The target is quinol monooxygenase YgiN: MFIVLVRYKCKQGLRENYLKAIKDNKIDEMSRSEEGCIRYEYSFGMEEDELILTEIWRDGEAIDYHKNSEHFARLGELKLQYVESTEFEKYSAEQI

Our starting nanobody, numbered sequentially along its chain, is: QVQLVESGGGLVQAGGSLRLSCAASGSISELEAWGWYRQAPGKERELVAAIGRSPAFTYYADSVKGRFTISRDNAKNTVYLQMNSLKPEDTAVYYCAAVQDDDPFVYWGQGTQVTVSS

Co-folded model of the target and the binder:
């Protein structure tokens, strides 16, 4: 399985607005409901305007399916509205 | 590694129209979204319009709703901003921006001047 850590640095003061937009568009709900999704969770980082997304996917096909979804397609313009920069970390992993 | 080049700016009278274009080149994998920003003198850069992978997913700032239309041509790696009913308040440098899948960067163009005379 794969772990993807996404660290959003949101535009000043817009972290909560970004999360609200994600929830209002049901992006988190629909991503979490995908057959290959093991985890899709948001948390606030310790830094100001930092939003962390933790994703766990069954395999590479699950990630490809997610990236081709309608709800993923909604995310792109939200990033331009609310996000200053993004950092990604990807790991191949097994639960122990 | 993605270069964005804007064109189509210029001088126009109030009530007129302009169409901006932005072409992407270089190492393009998958452009997730495009945006048009503008910056007037002494003001912060603001997002004016954005479009996702699907043309059904668009954003417009309230100040331009109903007057501006963003569109994309994936075959040409190009985004457009049709600007109608232009006002002097629309005078700014307009910047194209794009985000790419799995890429931490927002890519920016050099900007194109739009000047709307009263």
């Amino acid at each position: 399985m794969f772990i993807v850590l996404v660290r959003y640095k949101c535009k000043q003061g817009l972290r909560e607005n970004y999360l609200k937009a994600i929830k209002d568009n049901k992006i988190d709900e629909m991503s979490r409901s995908e057959e290959g999704c093991i985890r899709y969770e948001y948390s606030f980082g310790m830094e100001e305007d930092e939003l962390i997304l933790t994703e766990i996917w069954r395999d590479g096909e699950a990630i490809d399916y997610h990236k081709n979804s309608e709800h993923f397609a909604r995310l792109g313009e939200l990033k331009l509205q609310y996000v200053e920069s993004t950092e990604f970390e990807k790991y191949s992993a097994e639960q122990i | 590694q993605v270069q964005l080049v804007e064109s189509g700016g210029g001088l126009v009278q109030a009530g007129g129209s302009l169409r901006l274009s932005c072409a992407a080149s270089g190492s393009i994998s998958e452009l997730e979204a495009w945006g048009w920003y503008r910056q007037a003198p002494g003001k912060e850069r603001e997002l004016v319009a954005a479009i996702g992978r699907s043309p059904a997913f668009t954003y417009y700032a309230d100040s331009v709703k109903g007057r501006f239309t963003i569109s994309r041509d994936n075959a040409k790696n190009t985004v457009y901003l049709q600007m109608n009913s232009l006002k002097p308040e629309d005078t700014a440098v307009y910047y194209c921006a794009a985000v790419q899948d799995d890429d931490p960067f927002v890519y920016w163009g050099q900007g194109t001047q739009v000047t709307v005379s009263s």

Every structure and outcome that follows is computed from predictions of the binding interface, not measured.

## Mutant 1

We begin with E32I/A50Y/F57Y, and predicted binding is reduced. In the starting binder, E32 in CDR1 forms a salt bridge with target K79, while A50 in CDR2 rests against target E77 and L80. Isoleucine cannot pair with a charge, and tyrosine may be too large for position 50. The mutant cannot be placed reliably on the target, so these explanations are tentative.

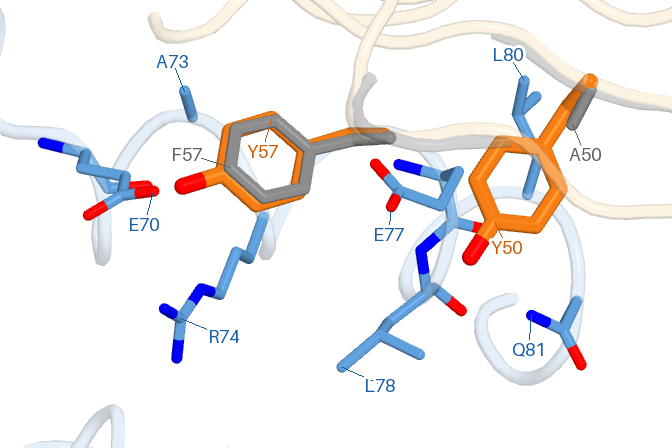
F57Y and A50Y are laid onto the earlier pose near target R74, E77 and L80, with old side chains gray, new ones orange and target residues blue. Dashes in these pictures mark polar contacts in a single prediction; some don't hold up in repeat predictions, and the text doesn't count them.

## Mutant 2

Back on the starting design, W34T/R53S/D101S/D102I also reduces predicted binding. Both CDR3 aspartates originally pair with target K67, and binder R53 hydrogen-bonds to that lysine's backbone. All of these side chains go at once, and with no dependable model of the new complex, we cannot tell which change matters.

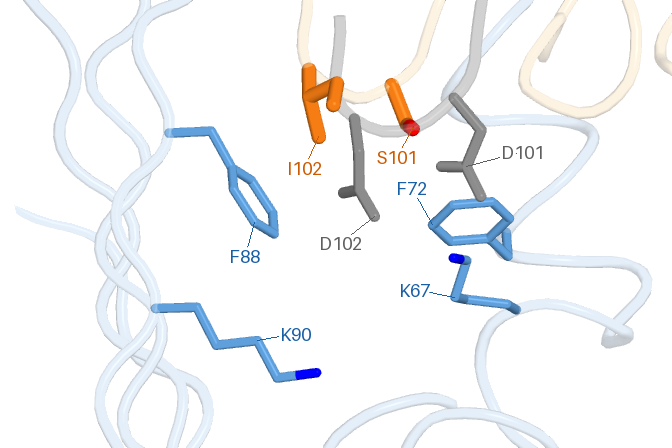
D101S and D102I appear with target K67, F72, F88 and K90.

## Mutant 3

With G52A/F57K/D102H/V106L, predicted binding is again reduced. Binder F57 starts out lying across target E70, A73 and R74, and binder D102 pairs with target K67 and K90. A lysine near the target's arginine may be unfavorable, and histidine lacks aspartate's negative charge, but the mutant's position is too uncertain to check either idea.

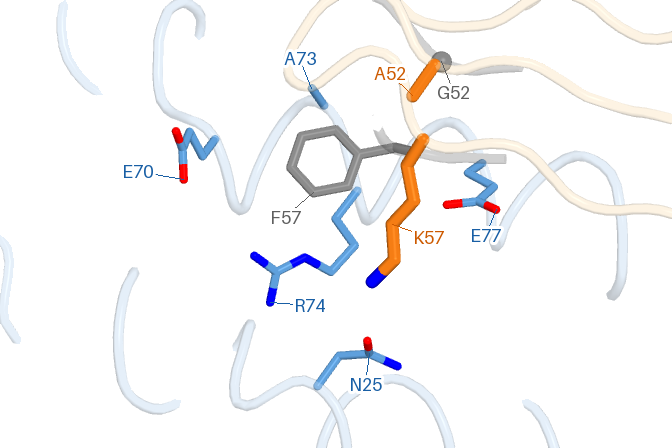
F57K and G52A are shown with target E70, A73, R74 and E77.

## Mutant 4

Next comes E32Q/S54I/D101S/P104G, which improves predicted binding. Binder Q32 trades the salt bridge to target K79 for a hydrogen bond, and also reaches target F72, touching it and hydrogen-bonding to its backbone. Glutamine's amide can both donate and accept hydrogen bonds, which may suit this double role.

In CDR2, I54 lies against target E70 and A73, where serine has no steady partner. In CDR3, S101 gives up the salt bridge to target K67 and meets F72 instead. We cannot divide the credit, and all four substitutions enter the best design so far.

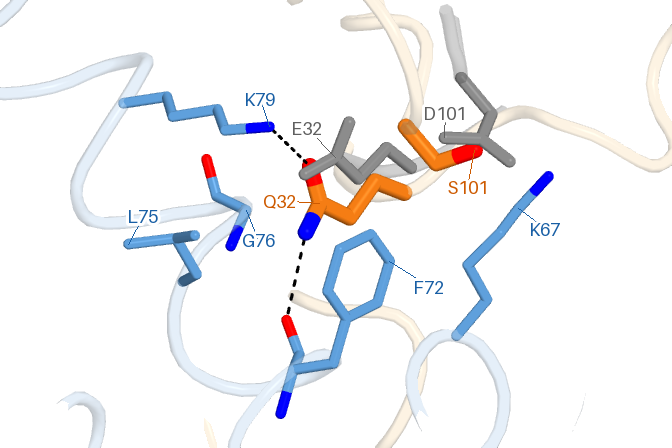
E32Q and D101S are drawn with target K67, F72, G76 and K79.

## Mutant 5

Adding F57L/S101G/D102V/D103N to that design reduces predicted binding. Binder L57 keeps target A73 and R74 but loses E70 and E77, which phenylalanine reaches. In CDR3, glycine only grazes target F72, and valine gives up the salt bridge to target K67. New contacts from binder V102 and N103 to target F88 apparently do not compensate for the other changes.

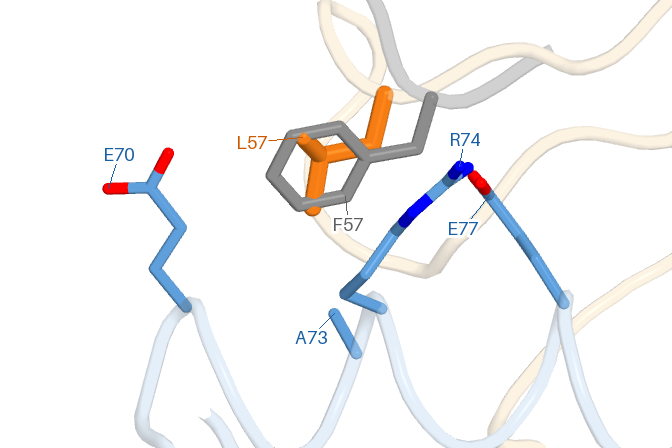
F57L is shown beside target E70, A73, R74 and E77.

## Mutant 6

For A33L/G52N/F57V/D102T, predicted binding is greatly reduced. Binder A33, in CDR1, sits against G76 of a target helix, and binder G52 lies just beside target E77. Leucine and asparagine may crowd this close approach, although no reliable arrangement emerges to show it.

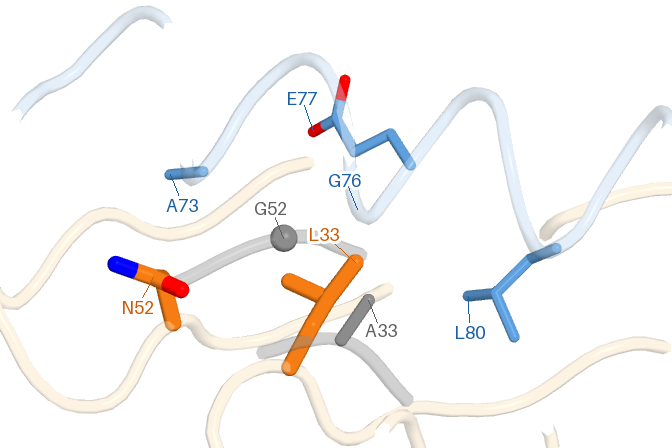
A33L and G52N appear with target A73, G76, E77 and L80.

## Mutant 7

Q32H/A33T/A50L/G104S brings another large reduction in predicted binding. Histidine may not reproduce the hydrogen bonds from binder Q32 to target F72 and K79, and two alanines facing the helix grow at the same time. We are reasoning from the old contacts, because the prediction does not settle on new ones.

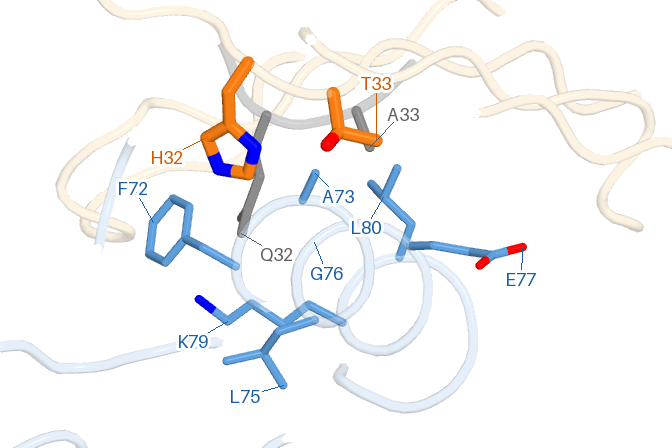
Q32H and A33T are drawn with target F72, G76, E77 and K79.

## Mutant 8

Now take R53S/P55G/V99L: predicted binding is greatly improved. In CDR3, V99 touches target L80, whereas the longer leucine reaches target G76 and K79. Glycine leaves the helix surface open and lysine has a long hydrocarbon stem, so a nonpolar side chain plausibly fits there.

In CDR2, S53 loses the hydrogen bond to the backbone of target K67, while I54 shifts from target A73 toward S69, perhaps because replacing proline frees the loop. Framework Y37 also loses its hold on target L80. The contacts alone do not explain so large a gain. We carry all three substitutions forward.

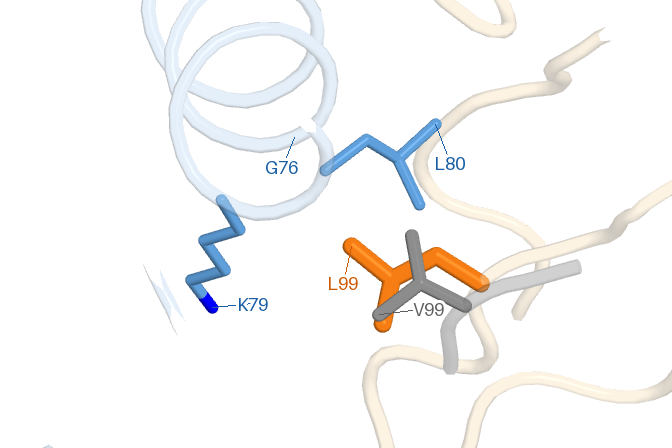
V99L is shown with target G76, K79 and L80.

## Mutant 9

I28T/W34T/G52P leaves predicted binding essentially unchanged. The two CDR1 positions have little or no contact with the target, before or after. Binder P52 exchanges a backbone hydrogen bond to target E77 for contact with A73, possibly an even trade. The best design so far remains mutant 8.

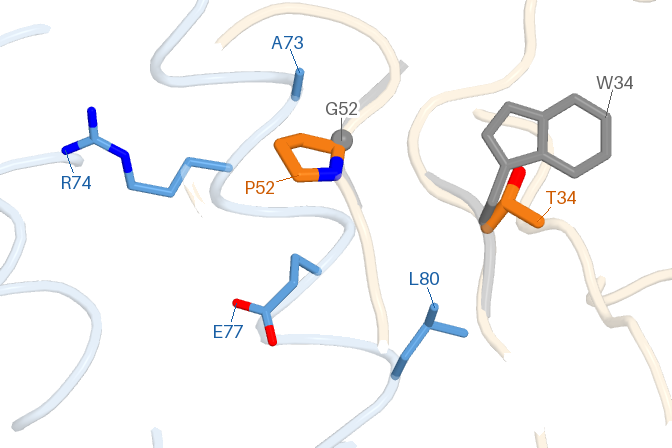
G52P and W34T appear with target A73, E77 and L80.

## Mutant 10

With G52S/I54T/Y59F/D102G, predicted binding is sharply reduced. Binder S52 loses the backbone hydrogen bond to target E77, and T54 touches target A73 in place of S69 and E70. Binder F59 still meets target Q81 and adds E77, while G102 loses the salt bridge to target K67. The smaller, more polar side chain at 54 may contribute, but its effect is not isolated.

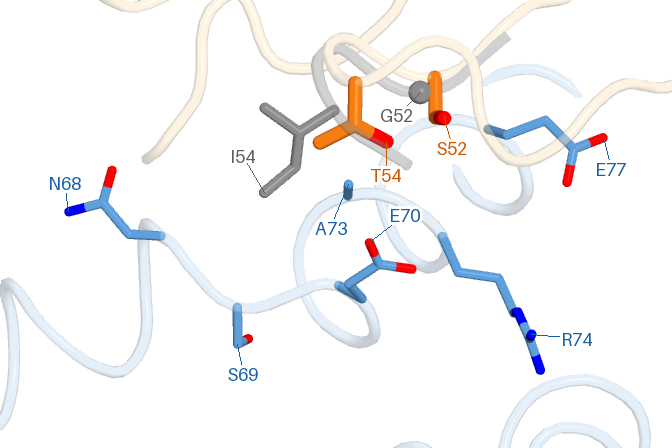
I54T and G52S are drawn with target S69, E70, A73 and E77.

## Mutant 11

A50Y/Y59L/S101F strongly reduces predicted binding too. In the best design so far, these three positions touch target E77, Q81 and F72, respectively. Two small side chains become aromatic rings that may not fit, while an existing ring disappears. Where this mutant would sit is unclear.

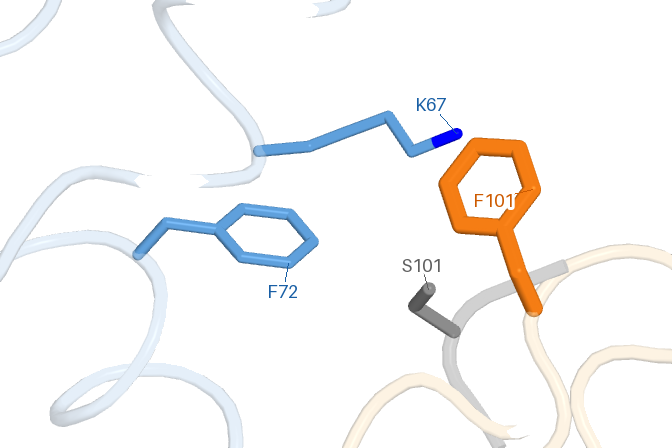
S101F is shown with target K67 and F72.

## Mutant 12

After A33S/F57Y/Y59N, predicted binding is greatly reduced. Binder Y57 actually covers more of the target, adding E70 and A73 to R74, and binder N59 hydrogen-bonds to target E77. However, N59 no longer reaches target Q81, and binder S33 keeps target G76 but loses E77. This suggests that new contacts nearby cannot replace the fit of the original alanine and tyrosine.

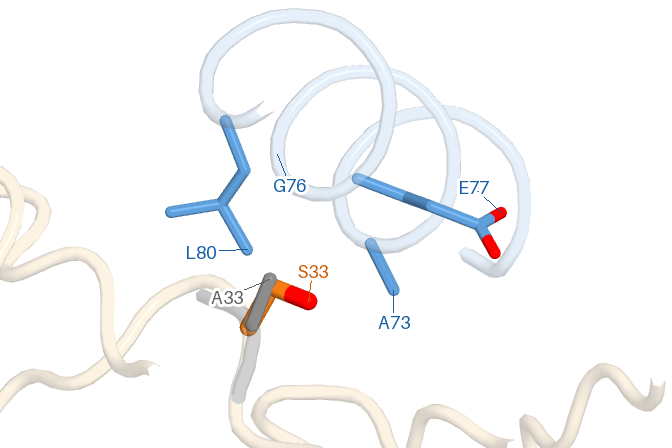
A33S appears with target A73, G76, E77 and L80.

## Mutant 13

We come to L31I/G52P/F57T/D102S, and predicted binding is improved. Binder P52 rests its ring against target A73 and E77, and neighboring I54 gains target N68 and A73 while leaving S69. Binder T57 keeps the contact with target R74, and I31 stays out of the interface.

Notice that binder S102 gives up the salt bridge to target K67, so that pairing appears dispensable here. Recall also that G52P is part of mutant 9, which shows no gain, so any benefit from proline may depend on its company. These four substitutions join the best design so far.

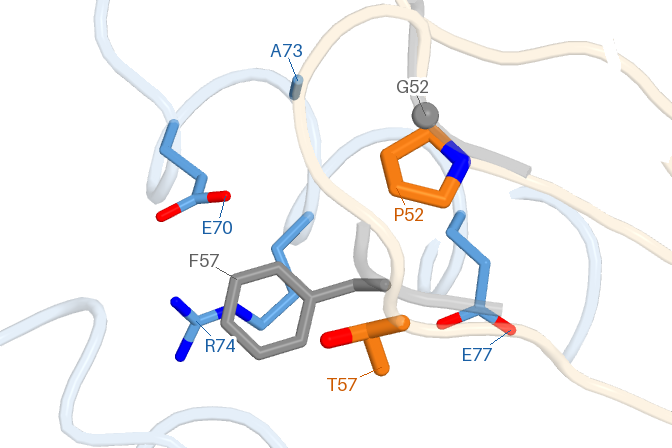
G52P and F57T are drawn with target E70, A73, R74 and E77.

## Mutant 14

On this new background, Y59L/L99T/D103W/G104I greatly reduces predicted binding. It shrinks binder Y59, which lies against target E77 and Q81, and binder L99, which covers target G76 and K79. It also adds bulk where CDR3 only brushes target T86 and F88. Either kind of change could hurt, and there is no trustworthy complex to distinguish them.

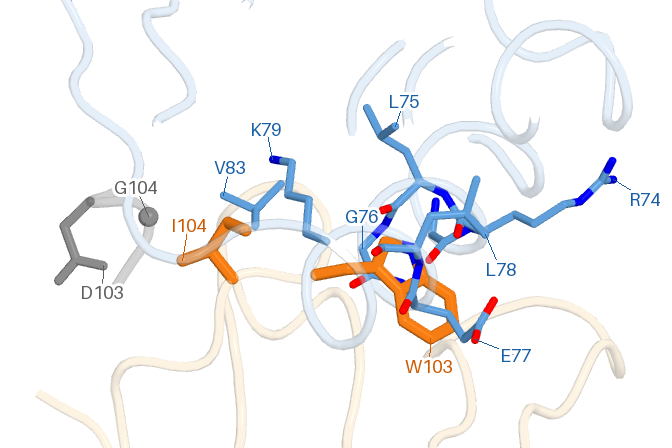
D103W and G104I are laid onto the earlier pose, with target residues including G76, E77, K79 and V83.

## Mutant 15

S53M/I54L/T57S/S102F gives reduced predicted binding. Binder L54 touches the same target residues as isoleucine, N68, E70 and A73, and the larger M53 and F102 still only skim the surface. The clearest difference is that binder S57 nearly loses target R74. Threonine's extra methyl group may be useful there, though the contacts offer only a partial explanation.

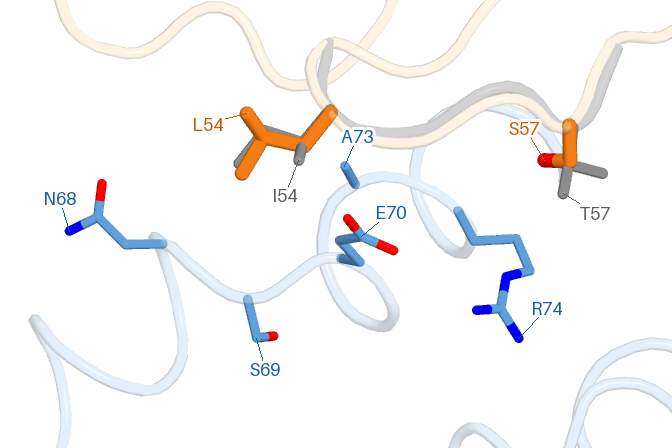
I54L and T57S are shown with target N68, E70, A73 and R74.

## Mutant 16

With A33W/I51W/D103P, predicted binding is heavily reduced. Tryptophan is probably too large for the space that binder A33 fills against target G76 and E77. The other two positions make only glancing contact, but their substitutions could distort the binder's loops. The prediction yields no clear binding mode.

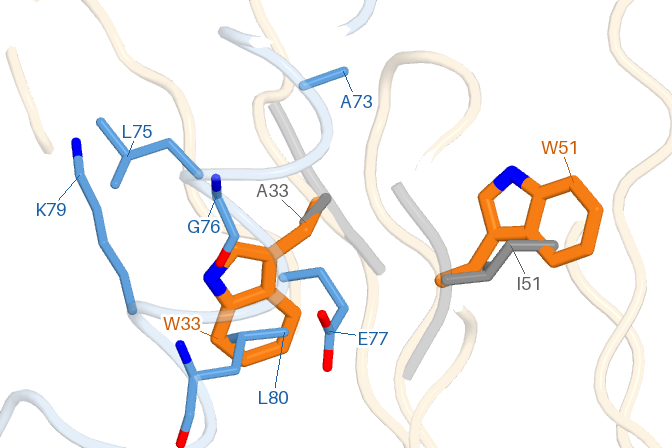
A33W and I51W are overlaid on the earlier pose with target A73, G76, E77 and L80.

## Mutant 17

A33P/G35V/L99F/D103L reduces predicted binding by a wide margin. Binder A33 and L99 both rest on target G76, so proline and phenylalanine may disturb the same snug patch, while V35 adds bulk near target L80. Again this is inference, since the mutant has no reliable placement.

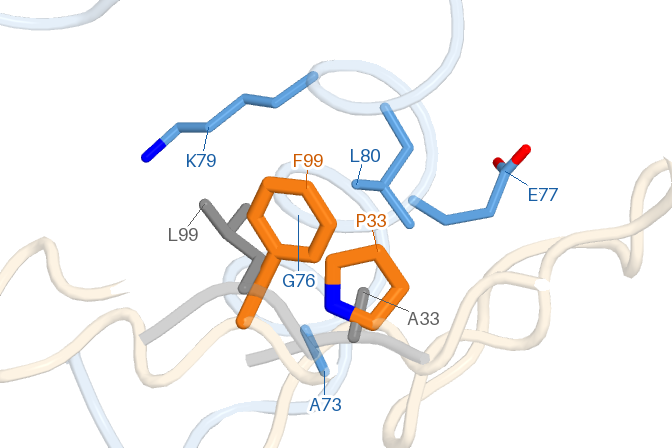
L99F and A33P are overlaid on the earlier pose with target G76, E77, K79 and L80.

## What the target wants

The best design overall is mutant 13, with predicted binding greatly improved over the start and a confidently modelled interface. It carries L31I/E32Q/G52P/R53S/S54I/P55G/F57T/V99L/D101S/D102S/P104G.

Its sequence is: QVQLVESGGGLVQAGGSLRLSCAASGSISEIQAWGWYRQAPGKERELVAAIPSIGATTYYADSVKGRFTISRDNAKNTVYLQMNSLKPEDTAVYYCAALQSSDGFVYWGQGTQVTVSS

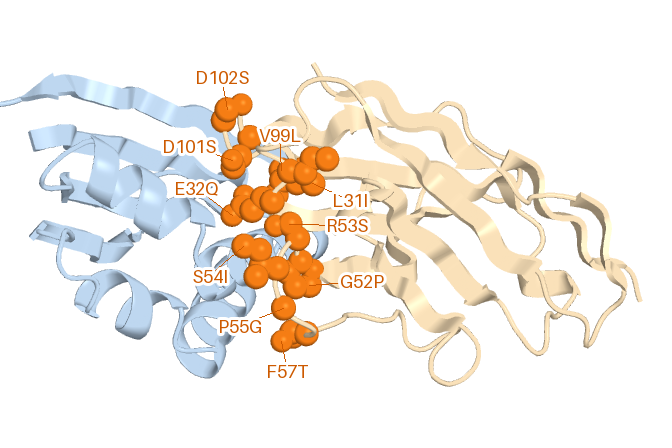
The whole final complex shows the target in pale blue and the binder in pale orange, with side chains that differ from the start as orange spheres.

The predictions favor a binder that fits closely along the target's mostly helical stretch from K67 to Q81. Because substitutions always come in groups, the preference at each position is an inference.

At the center, they favor glutamine at binder position 32, hydrogen-bonding to target K79 and the F72 backbone. Around it sit a small alanine at 33 against target G76 and E77, a leucine at 99 over target G76 and K79, and a serine at 101 beside target F72.

In CDR2, they favor proline at 52 against target A73 and E77, together with a nonpolar isoleucine at 54 on target N68, E70 and A73. In that setting, threonine at 57 is enough to meet target R74. Binder Y59 lays its aromatic side chain against target E77 and Q81, and framework L47 covers target L80 and Q81. The original CDR3 salt bridges appear dispensable, and target K67 pairs with binder E30 in the final model.

As for what to avoid, every mutant that replaces binder A33 or Y59 has greatly reduced predicted binding, and every one that enlarges A50 loses ground. The predictions favor keeping those alanines small and that tyrosine in place, and keeping new aromatic bulk away from the target helix.